Target, a DUF4406 domain-containing protein from Flavobacterium: MKKKIYIAGKITGLPMKETAVKFSTAYQEIKKQGFEPINPVELVQDYLFKHYRLIQLSDNEIWKIAMKECIKALVECDGILLLPCNLESRGATIERNLAQALEIPVFYDINLFKELWNY

Starting minibinder, 64 residues: SMTRKELIEFRADIKEKIAIFKKRLGGTGDPAVYEAARKSPRPWLLFSLADLENKLEKVEAALA

The predicted pose of the binder on its target:
Amino acid sequence: MKKKIYIAGKITGLPMKETAVKFSTAYQEIKKQGFEPINPVELVQDYLFKHYRLIQLSDNEIWKIAMKECIKALVECDGILLLPCNLESRGATIERNLAQALEIPVFYDINLFKELWNY
Amino acid sequence: SMTRKELIEFRADIKEKIAIFKKRLGGTGDPAVYEAARKSPRPWLLFSLADLENKLEKVEAALA
């Protein structure tokens, strides 16, 4: 089975288009290296559209649903690729700390996963 | 790779989702209501919209 890599990074307070491009670029690079990318943005979008009506949810409800689904996906991943960001984000910090507690490898460079798992 | 039919269906799905996210963000209407909504923790909504718009640009280029 392919190794799963969760894409983590700050999405708050940043130029959103540039951040979306960074997630898309990371997604494609993970696939190119032979791994299975997990994009939490797409995962949350699909989940929200499948199970909820966005107009009826409060902002706090959306945040809680999104974080829960991201955490559920993260704990099933074999590694985390942490995107560089200008500011620390609460979500990325939670994900990194959880990965450390569960001993899930966290790297900033996809090539380090190749080295780790090709042994 | 996606067929042209699959790309057209994907474009339609993306456009529908964009419309829903824009409506949820309150991008039209009273500026005071919109500004208050922007002060909440809405990064998922704003980022989701940006992500969908990026995908739309790629699909439109592929269909051109």
């Amino acid at each position: 089975m392919k190794k799963k890599i969760y894409i983590a990074g700050k999405i708050t307070g940043l130029p959103m288009k540039e951040t979306a491009v960074k997630f898309s670029t990371a997604y494609q690079e993970i696939k190119k290296q032979g791994f299975e990318p997990i994009n939490p943005v797409e995962l949350v979008q699909d989940y929200l559209f499948k199970h909820y009506r966005l107009i009826q949810l409060s902002d706090n409800e959306i945040w809680k649903i999104a974080m829960k689904e991201c955490i559920k996906a993260l704990v099933e991943c074999d590694g985390i690729l942490l995107l560089p960001c200008n500011l620390e984000s609460r979500g990325a910090t939670i994900e990194r700390n959880l990965a450390q507690a569960l001993e899930i490898p966290v790297f900033y460079d996809i090539n380090l996963f190749k080295e780790l798992w090709n042994y | 790779s996606m067929t042209r039919k699959e790309l057209i269906e994907f474009r339609a799905d993306i456009k529908e989702k964009i419309a829903i996210f824009k409506k949820r963000l309150g991008g039209t209407g009273d500026p005071a209501v919109y500004e208050a909504a922007r002060k909440s923790p809405r990064p998922w909504l704003l980022f989701s919209l940006a992500d969908l718009e990026n995908k739309l640009e790629k699909v439109e280029a592929a269909l051109a």

The site on the target is largely helical. It includes nonpolar Ile11, Met16, Ala20 and Val41, polar Glu42, Gln45 and Asp46, and Leu48 and Phe49 just ahead of a loop running from Tyr52 to Leu57. Every structure and binding outcome here comes from prediction, not measurement. Each mutant edits the best binder so far, called the parent sequence.

## Mutant 1

Q: Arg24 sits in helix 1 of the starting binder, which has no reliable pose. Is Arg24Met predicted to make it stick better?

A: No, predicted binding stays roughly where it was. The pose remains uncertain, so contacts explain nothing, and Arg24 stays.

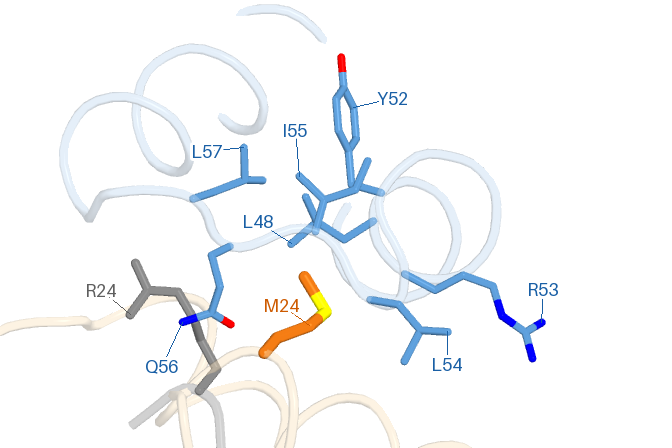
Arg24Met, with the old side chain gray, the new one orange, and target Leu48 and Tyr52 through Leu57 blue. Throughout, dashed lines are the polar contacts of just the one model drawn; the text follows the consensus of the predictions, so the two can differ.

## Mutant 2

Q: Pro43, in helix 3, likewise has no assignable contacts. How should Pro43Ser rank against the parent sequence?

A: Above it in predicted binding, and the edit is kept. The binder now has a defined pose, with Ser43 grazing target Ile11. Removing proline may let the helix settle more favorably.

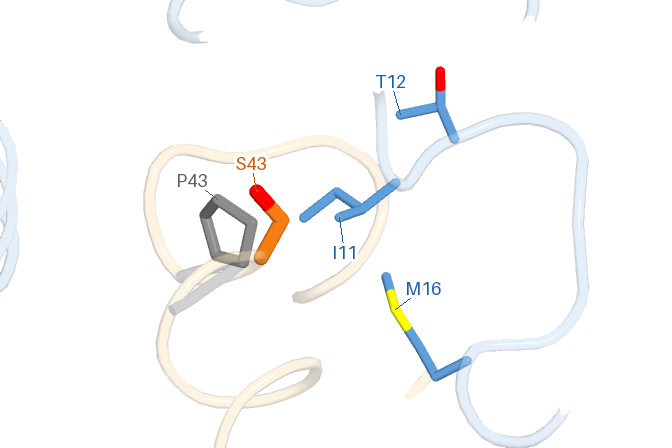
Pro43Ser beside target Ile11, Thr12 and Met16.

## Mutant 3

Q: In helix 1, Phe21 touches target Phe49 and Leu54. In helix 3, Phe47 rests among target Ile11, Met16, Phe23 and Val41, and Asp51 hydrogen-bonds to target Gln45. Does Phe21Trp/Phe47Met/Asp51Trp give a weaker predicted binder?

A: Yes, it is predicted to be weaker and is dropped. Its pose becomes uncertain. Two tryptophans may crowd the interface, but no single edit can be blamed.

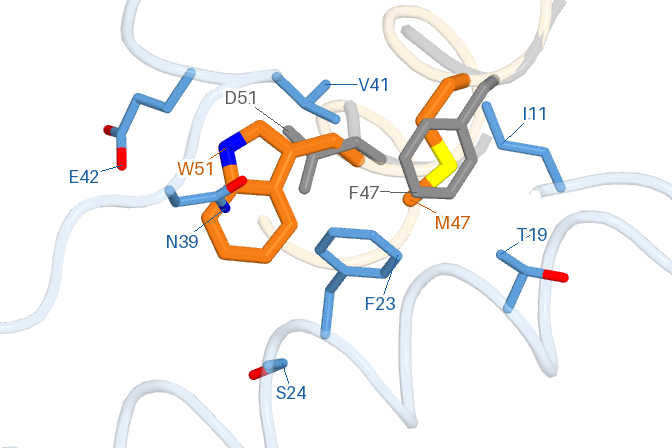
Phe47Met and Asp51Trp near target Ile11, Phe23, Val41 and Glu42.

## Mutant 4

Q: Lys17 and Phe21 in helix 1 both touch target Phe49, while Tyr34 in helix 2 has no lasting contact. Does Lys17His/Phe21Leu/Tyr34Phe retain less predicted affinity?

A: No, about the same, and the parent sequence stands. His17 and Leu21 still meet target Phe49. New contacts with target Lys17 may offset those lost at target Ser24, Glu42 and Leu54.

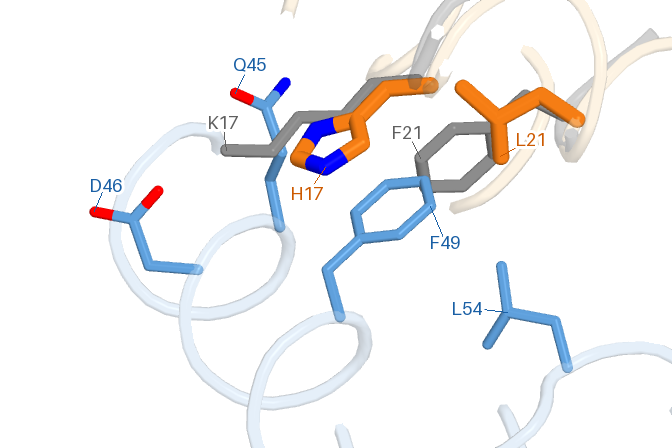
Phe21Leu and Lys17His with target Gln45, Asp46, Phe49 and Leu54.

## Mutant 5

Q: Ala50 in helix 3 lies against target Met16. If built, would Ala50Val beat the parent sequence?

A: Probably not; they are predicted to be even, so alanine stays. Valine also reaches target Lys17, but binder Ser48 loses its hydrogen bond to target Gln45, perhaps cancelling any gain.

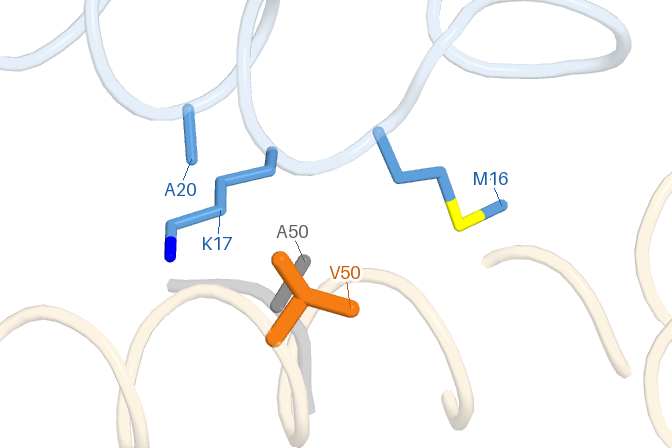
Ala50Val beside target Met16, Lys17 and Ala20.

## Mutant 6

Q: Glu57 in helix 3 forms a salt bridge with target Lys17. Does Glu57Asp render the binder less effective?

A: No, it is modelled as equally effective, and Glu57 remains. Aspartate keeps the bridge, suggesting that either length of acid serves.

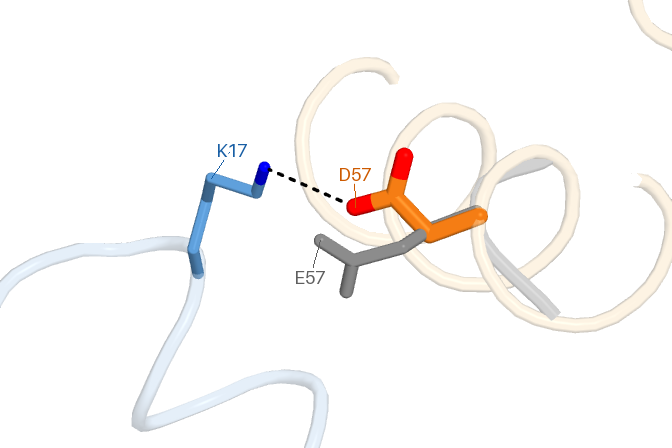
Glu57Asp with target Lys17.

## Mutant 7

Q: Lys55 in helix 3 makes a salt bridge with target Glu42. Is Lys55Glu expected to make the binder stick better?

A: No, predicted binding is far worse, and Lys55 stays. The mutant cannot be placed reliably, probably because an attraction has become a repulsion between two acids.

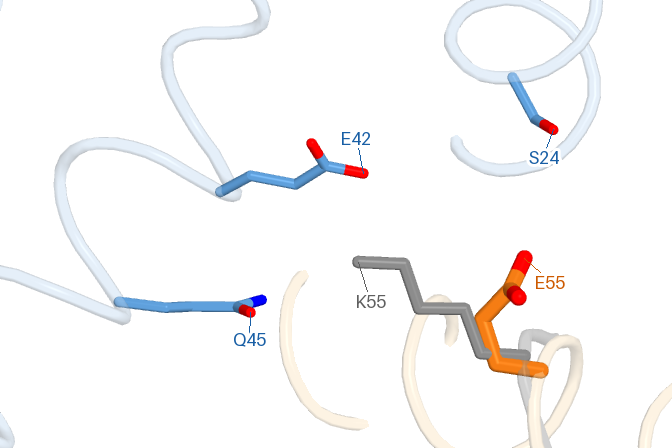
Lys55Glu laid onto the earlier design's pose, with target Ser24, Glu42 and Gln45.

## Mutant 8

Q: Binder Lys17 leans on target Phe49. Where should Lys17Phe rank against the parent sequence?

A: Far below it in predicted binding, so the edit is dropped. No dependable pose remains. Since histidine was tolerated in mutant 4, this position near target Asp46 may need a polar side chain.

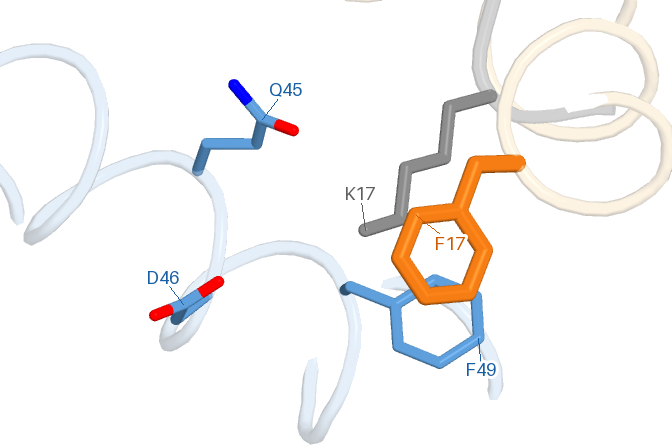
Lys17Phe near target Gln45, Asp46 and Phe49.

## Mutant 9

Q: Lys58 in helix 3 hydrogen-bonds to target Ser24. Does Lys58His weaken predicted binding?

A: No, it is about equivalent, and Lys58 stays. Histidine makes no lasting target contact, so that hydrogen bond probably contributes little.

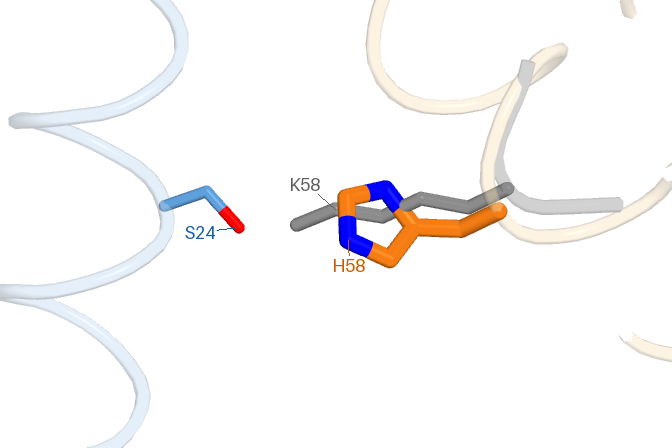
Lys58His with target Ser24.

## Mutant 10

Q: Phe47 sits in a mostly nonpolar patch of target Ile11, Met16, Thr19, Ala20, Phe23 and Val41. Does Phe47Trp retain less computed affinity?

A: No, it is predicted to hold more and becomes the parent sequence. Tryptophan touches target Met16, Phe23 and Val41 and newly reaches target Pro40. It may fit the patch better, though the contacts alone do not show why.

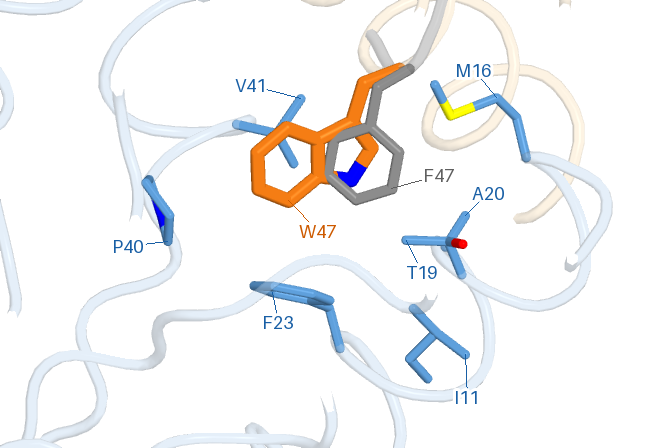
Phe47Trp among target Met16, Phe23, Pro40 and Val41.

## Mutant 11

Q: Ile20 in helix 1 touches target Phe49 and Leu54. Would Ile20Phe, once built, outdo the parent sequence?

A: Most likely, yes: predicted binding is far better, and the edit is kept. The pose shifts, and Phe20 meets target Leu48, Phe49, Tyr52 and Arg53. Binder Glu16 and Lys17 gain salt bridges to target Arg53 and Asp46 respectively, while contacts with target Leu54 are lost. The benefit may come from this reseating of helix 1 as a whole.

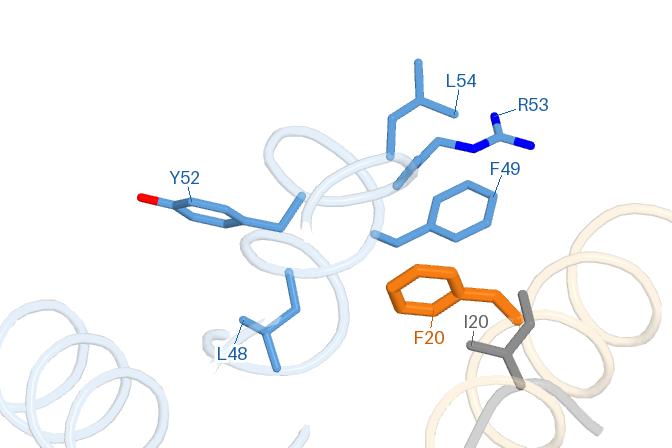
Ile20Phe with target Leu48, Phe49, Tyr52, Arg53 and Leu54.

## Mutant 12

Q: Ala50 still touches target Met16. In the present parent sequence, does Ala50Val make the binder less effective?

A: Yes, it is predicted to be less effective, so alanine stays. Valine keeps that contact, but binder Trp47 loses target Pro40. Bulk that was tolerated alongside Phe47 may now nudge the larger tryptophan.

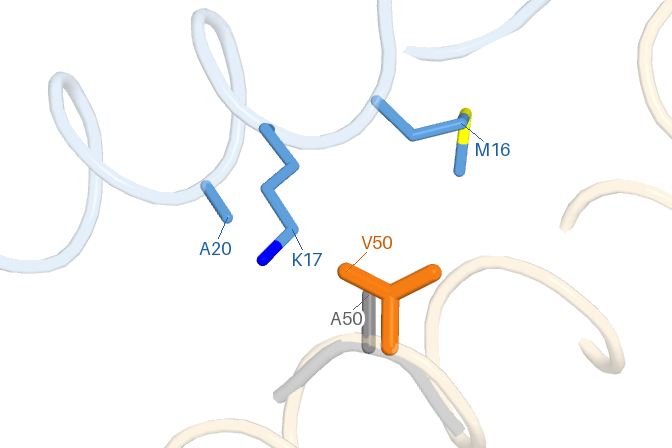
Ala50Val near target Met16, Lys17 and Ala20.

## Mutant 13

Q: Arg24 now hydrogen-bonds to the backbone of target Tyr52, Arg53 and Ile55. Does Arg24Trp improve predicted binding?

A: No, it is roughly unchanged, and Arg24 remains. Tryptophan rests against target Leu48, Tyr52, Gln56, Leu57 and Ile62, apparently trading hydrogen bonds for packing of similar worth.

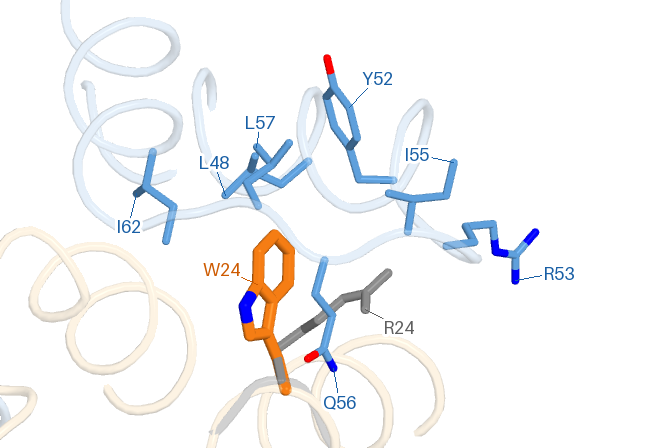
Arg24Trp with target Leu48, Tyr52, Arg53, Leu57 and Ile62.

## Mutant 14

Q: Asp51 touches target Val41, hydrogen-bonds to target Gln45 and lies near the like charge of target Glu42. How should Asp51Ala rank?

A: Far below the parent sequence in predicted binding, so Asp51 stays. Alanine only brushes target Ala20, Val41 and Gln45. The lost packing and hydrogen bond seem to outweigh any relief from repulsion.

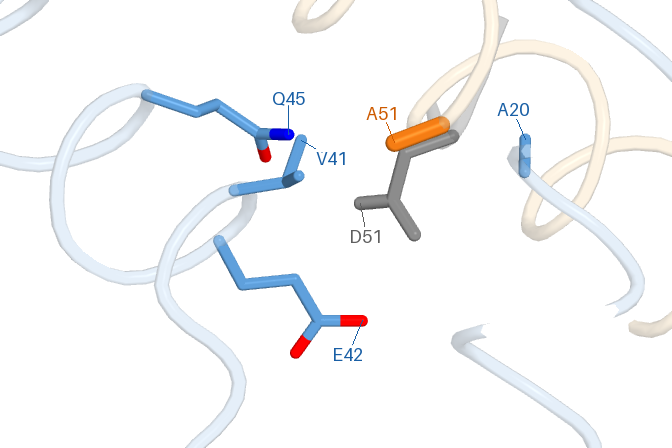
Asp51Ala beside target Ala20, Val41, Glu42 and Gln45.

## Mutant 15

Q: Asn54 in helix 3 hydrogen-bonds to target Lys17. Is Asn54Ile predicted to be a weaker binder?

A: Not weaker, just equivalent in the prediction, and Asn54 stays. Isoleucine lies against target Ala20 and Val21, and this nonpolar contact may repay the lost bond.

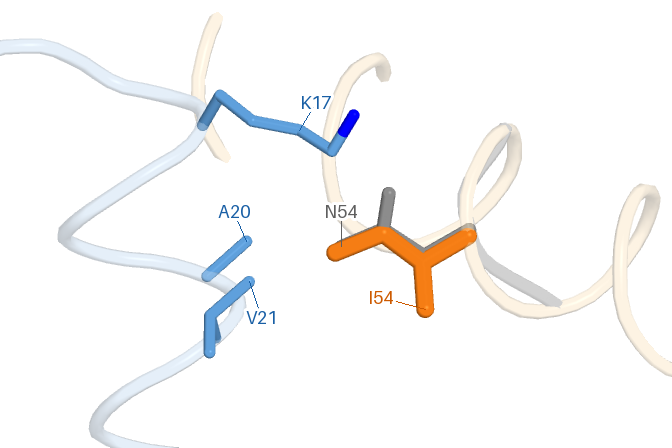
Asn54Ile with target Lys17, Ala20 and Val21.

## Mutant 16

Q: Trp47 now covers target Ile11, Met16, Thr19, Ala20, Phe23, Pro40 and Val41. Does Trp47Leu keep less predicted affinity than the parent sequence?

A: No, it is computed to hold more and is carried forward. Leucine gives up target Phe23 and Pro40, while binder Arg38 and Ser43 gain contact with target Met16. In the shifted pose, a smaller hydrophobic residue may let its neighbors approach, so fit probably matters more than size.

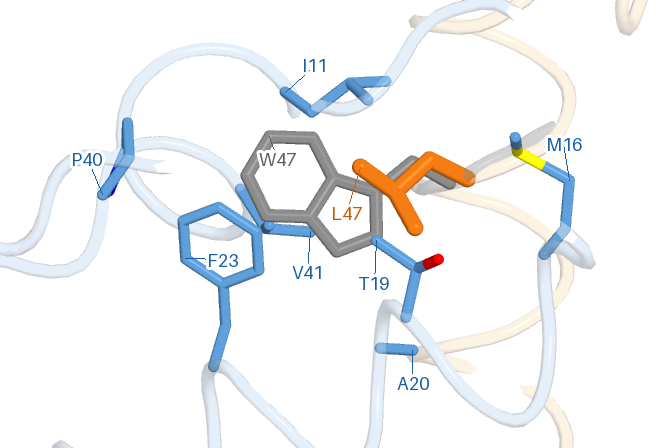
Trp47Leu among target Ile11, Met16, Phe23, Pro40 and Val41.

## Mutant 17

Q: Phe20 lies against target Leu48, Phe49, Tyr52 and Arg53. If made, would Phe20Asn beat the parent sequence?

A: Probably not; predicted binding is even, and Phe20 stays. Asparagine still touches target Phe49 and Arg53 and hydrogen-bonds to the latter's backbone. Engaging these residues may count for more than having a ring.

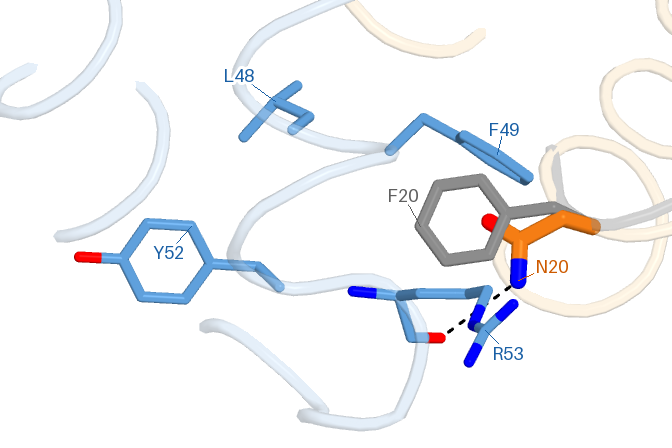
Phe20Asn with target Leu48, Phe49, Tyr52 and Arg53.

## Mutant 18

Q: Phe20 has those same partners, Ser40 in a binder loop grazes target Thr12 and Asp59, and Leu52 in helix 3 touches target Gln45. Does Phe20Leu/Ser40Ala/Leu52Val leave the binder less effective?

A: Yes, far less effective by prediction, and it is dropped. The pose moves: Leu20 meets target Tyr52, Val52 meets target Phe49, and Ala40 has no lasting partner. Salt bridges to target Arg53 and Asp46 disappear, which may explain the decline, but the edits' effects cannot be separated.

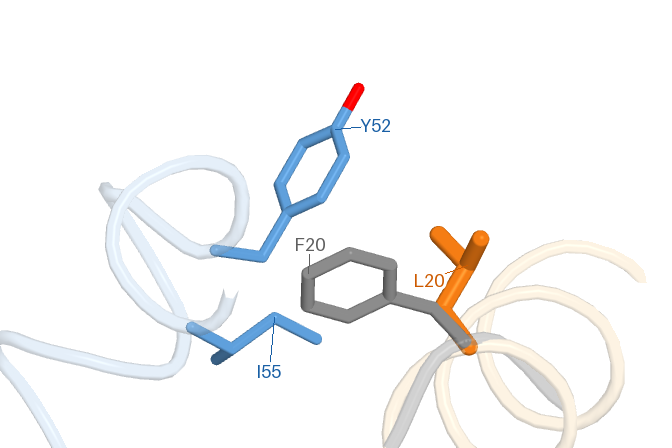
Phe20Leu, with the old binder laid onto the new pose, beside target Tyr52 and Ile55.

## Mutant 19

Q: Binder Lys17 pairs with target Asp46 and touches target Phe49, Lys23 in helix 1 has no lasting contact, and Leu47 occupies the nonpolar patch. Is Lys17Arg/Lys23Glu/Leu47Ile predicted to stick better?

A: Yes, predicted binding improves, and all three edits are kept. Arg17 retains both partners and adds a hydrogen bond to target Gln45, though it nears the like charge of target Lys50 and binder Asp51 loses its own bond to that glutamine. Glu23 grazes target Gln56, and Ile47 keeps leucine's contacts. Arginine's reach may help, but no edit is isolated.

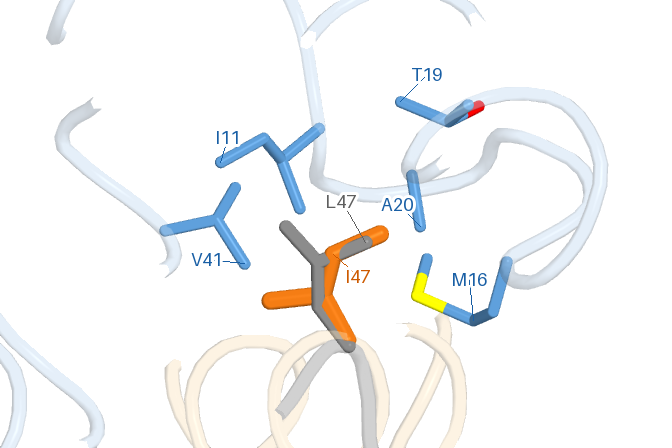
Leu47Ile among target Ile11, Met16, Thr19, Ala20 and Val41.

## What the target wants

The best design overall: SMTRKELIEFRADIKERIAFFKERLGGTGDPAVYEAARKSPRSWLLISLADLENKLEKVEAALA

It differs from the start by Lys17Arg/Ile20Phe/Lys23Glu/Pro43Ser/Phe47Ile and is predicted to bind far better, with a confidently modelled interface.

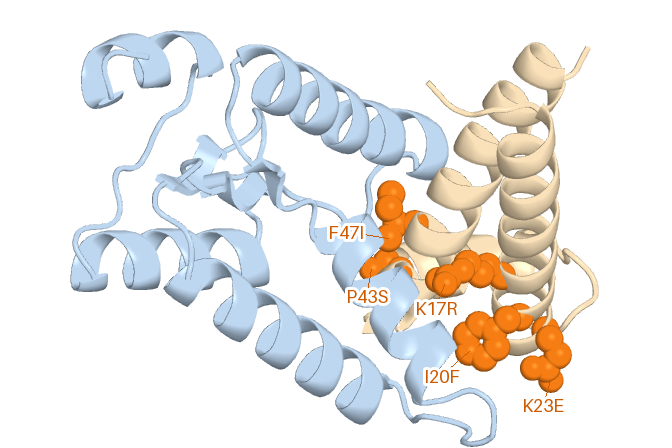
The final complex, with the target pale blue, the binder pale orange and side chains that differ from the start as orange spheres.

On binder helix 3, the predictions favor serine over proline at 43 and a hydrophobic residue at 47, with leucine or isoleucine suiting the final pose. Nearby, binder Trp44 rests against target Ile11, Pro40, Val44 and Ile62, and binder Arg42 pairs with target Asp59, though neither was varied. The predictions strongly favor keeping Asp51 against target Val41 and the positive Lys55 opposite target Glu42.

On helix 1, they favor a polar, preferably positive, residue at 17 near target Asp46, and a side chain at 20 that engages target Phe49 and Arg53, as phenylalanine and asparagine both do. Binder positions 24, 54, 57 and 58 tolerate the substitutions tried, without gain.

The predictions argue against an acid at 55, alanine at 51, phenylalanine at 17 and, at least beside Trp47, valine at 50. They also disfavor the combinations Phe21Trp/Phe47Met/Asp51Trp and Phe20Leu/Ser40Ala/Leu52Val.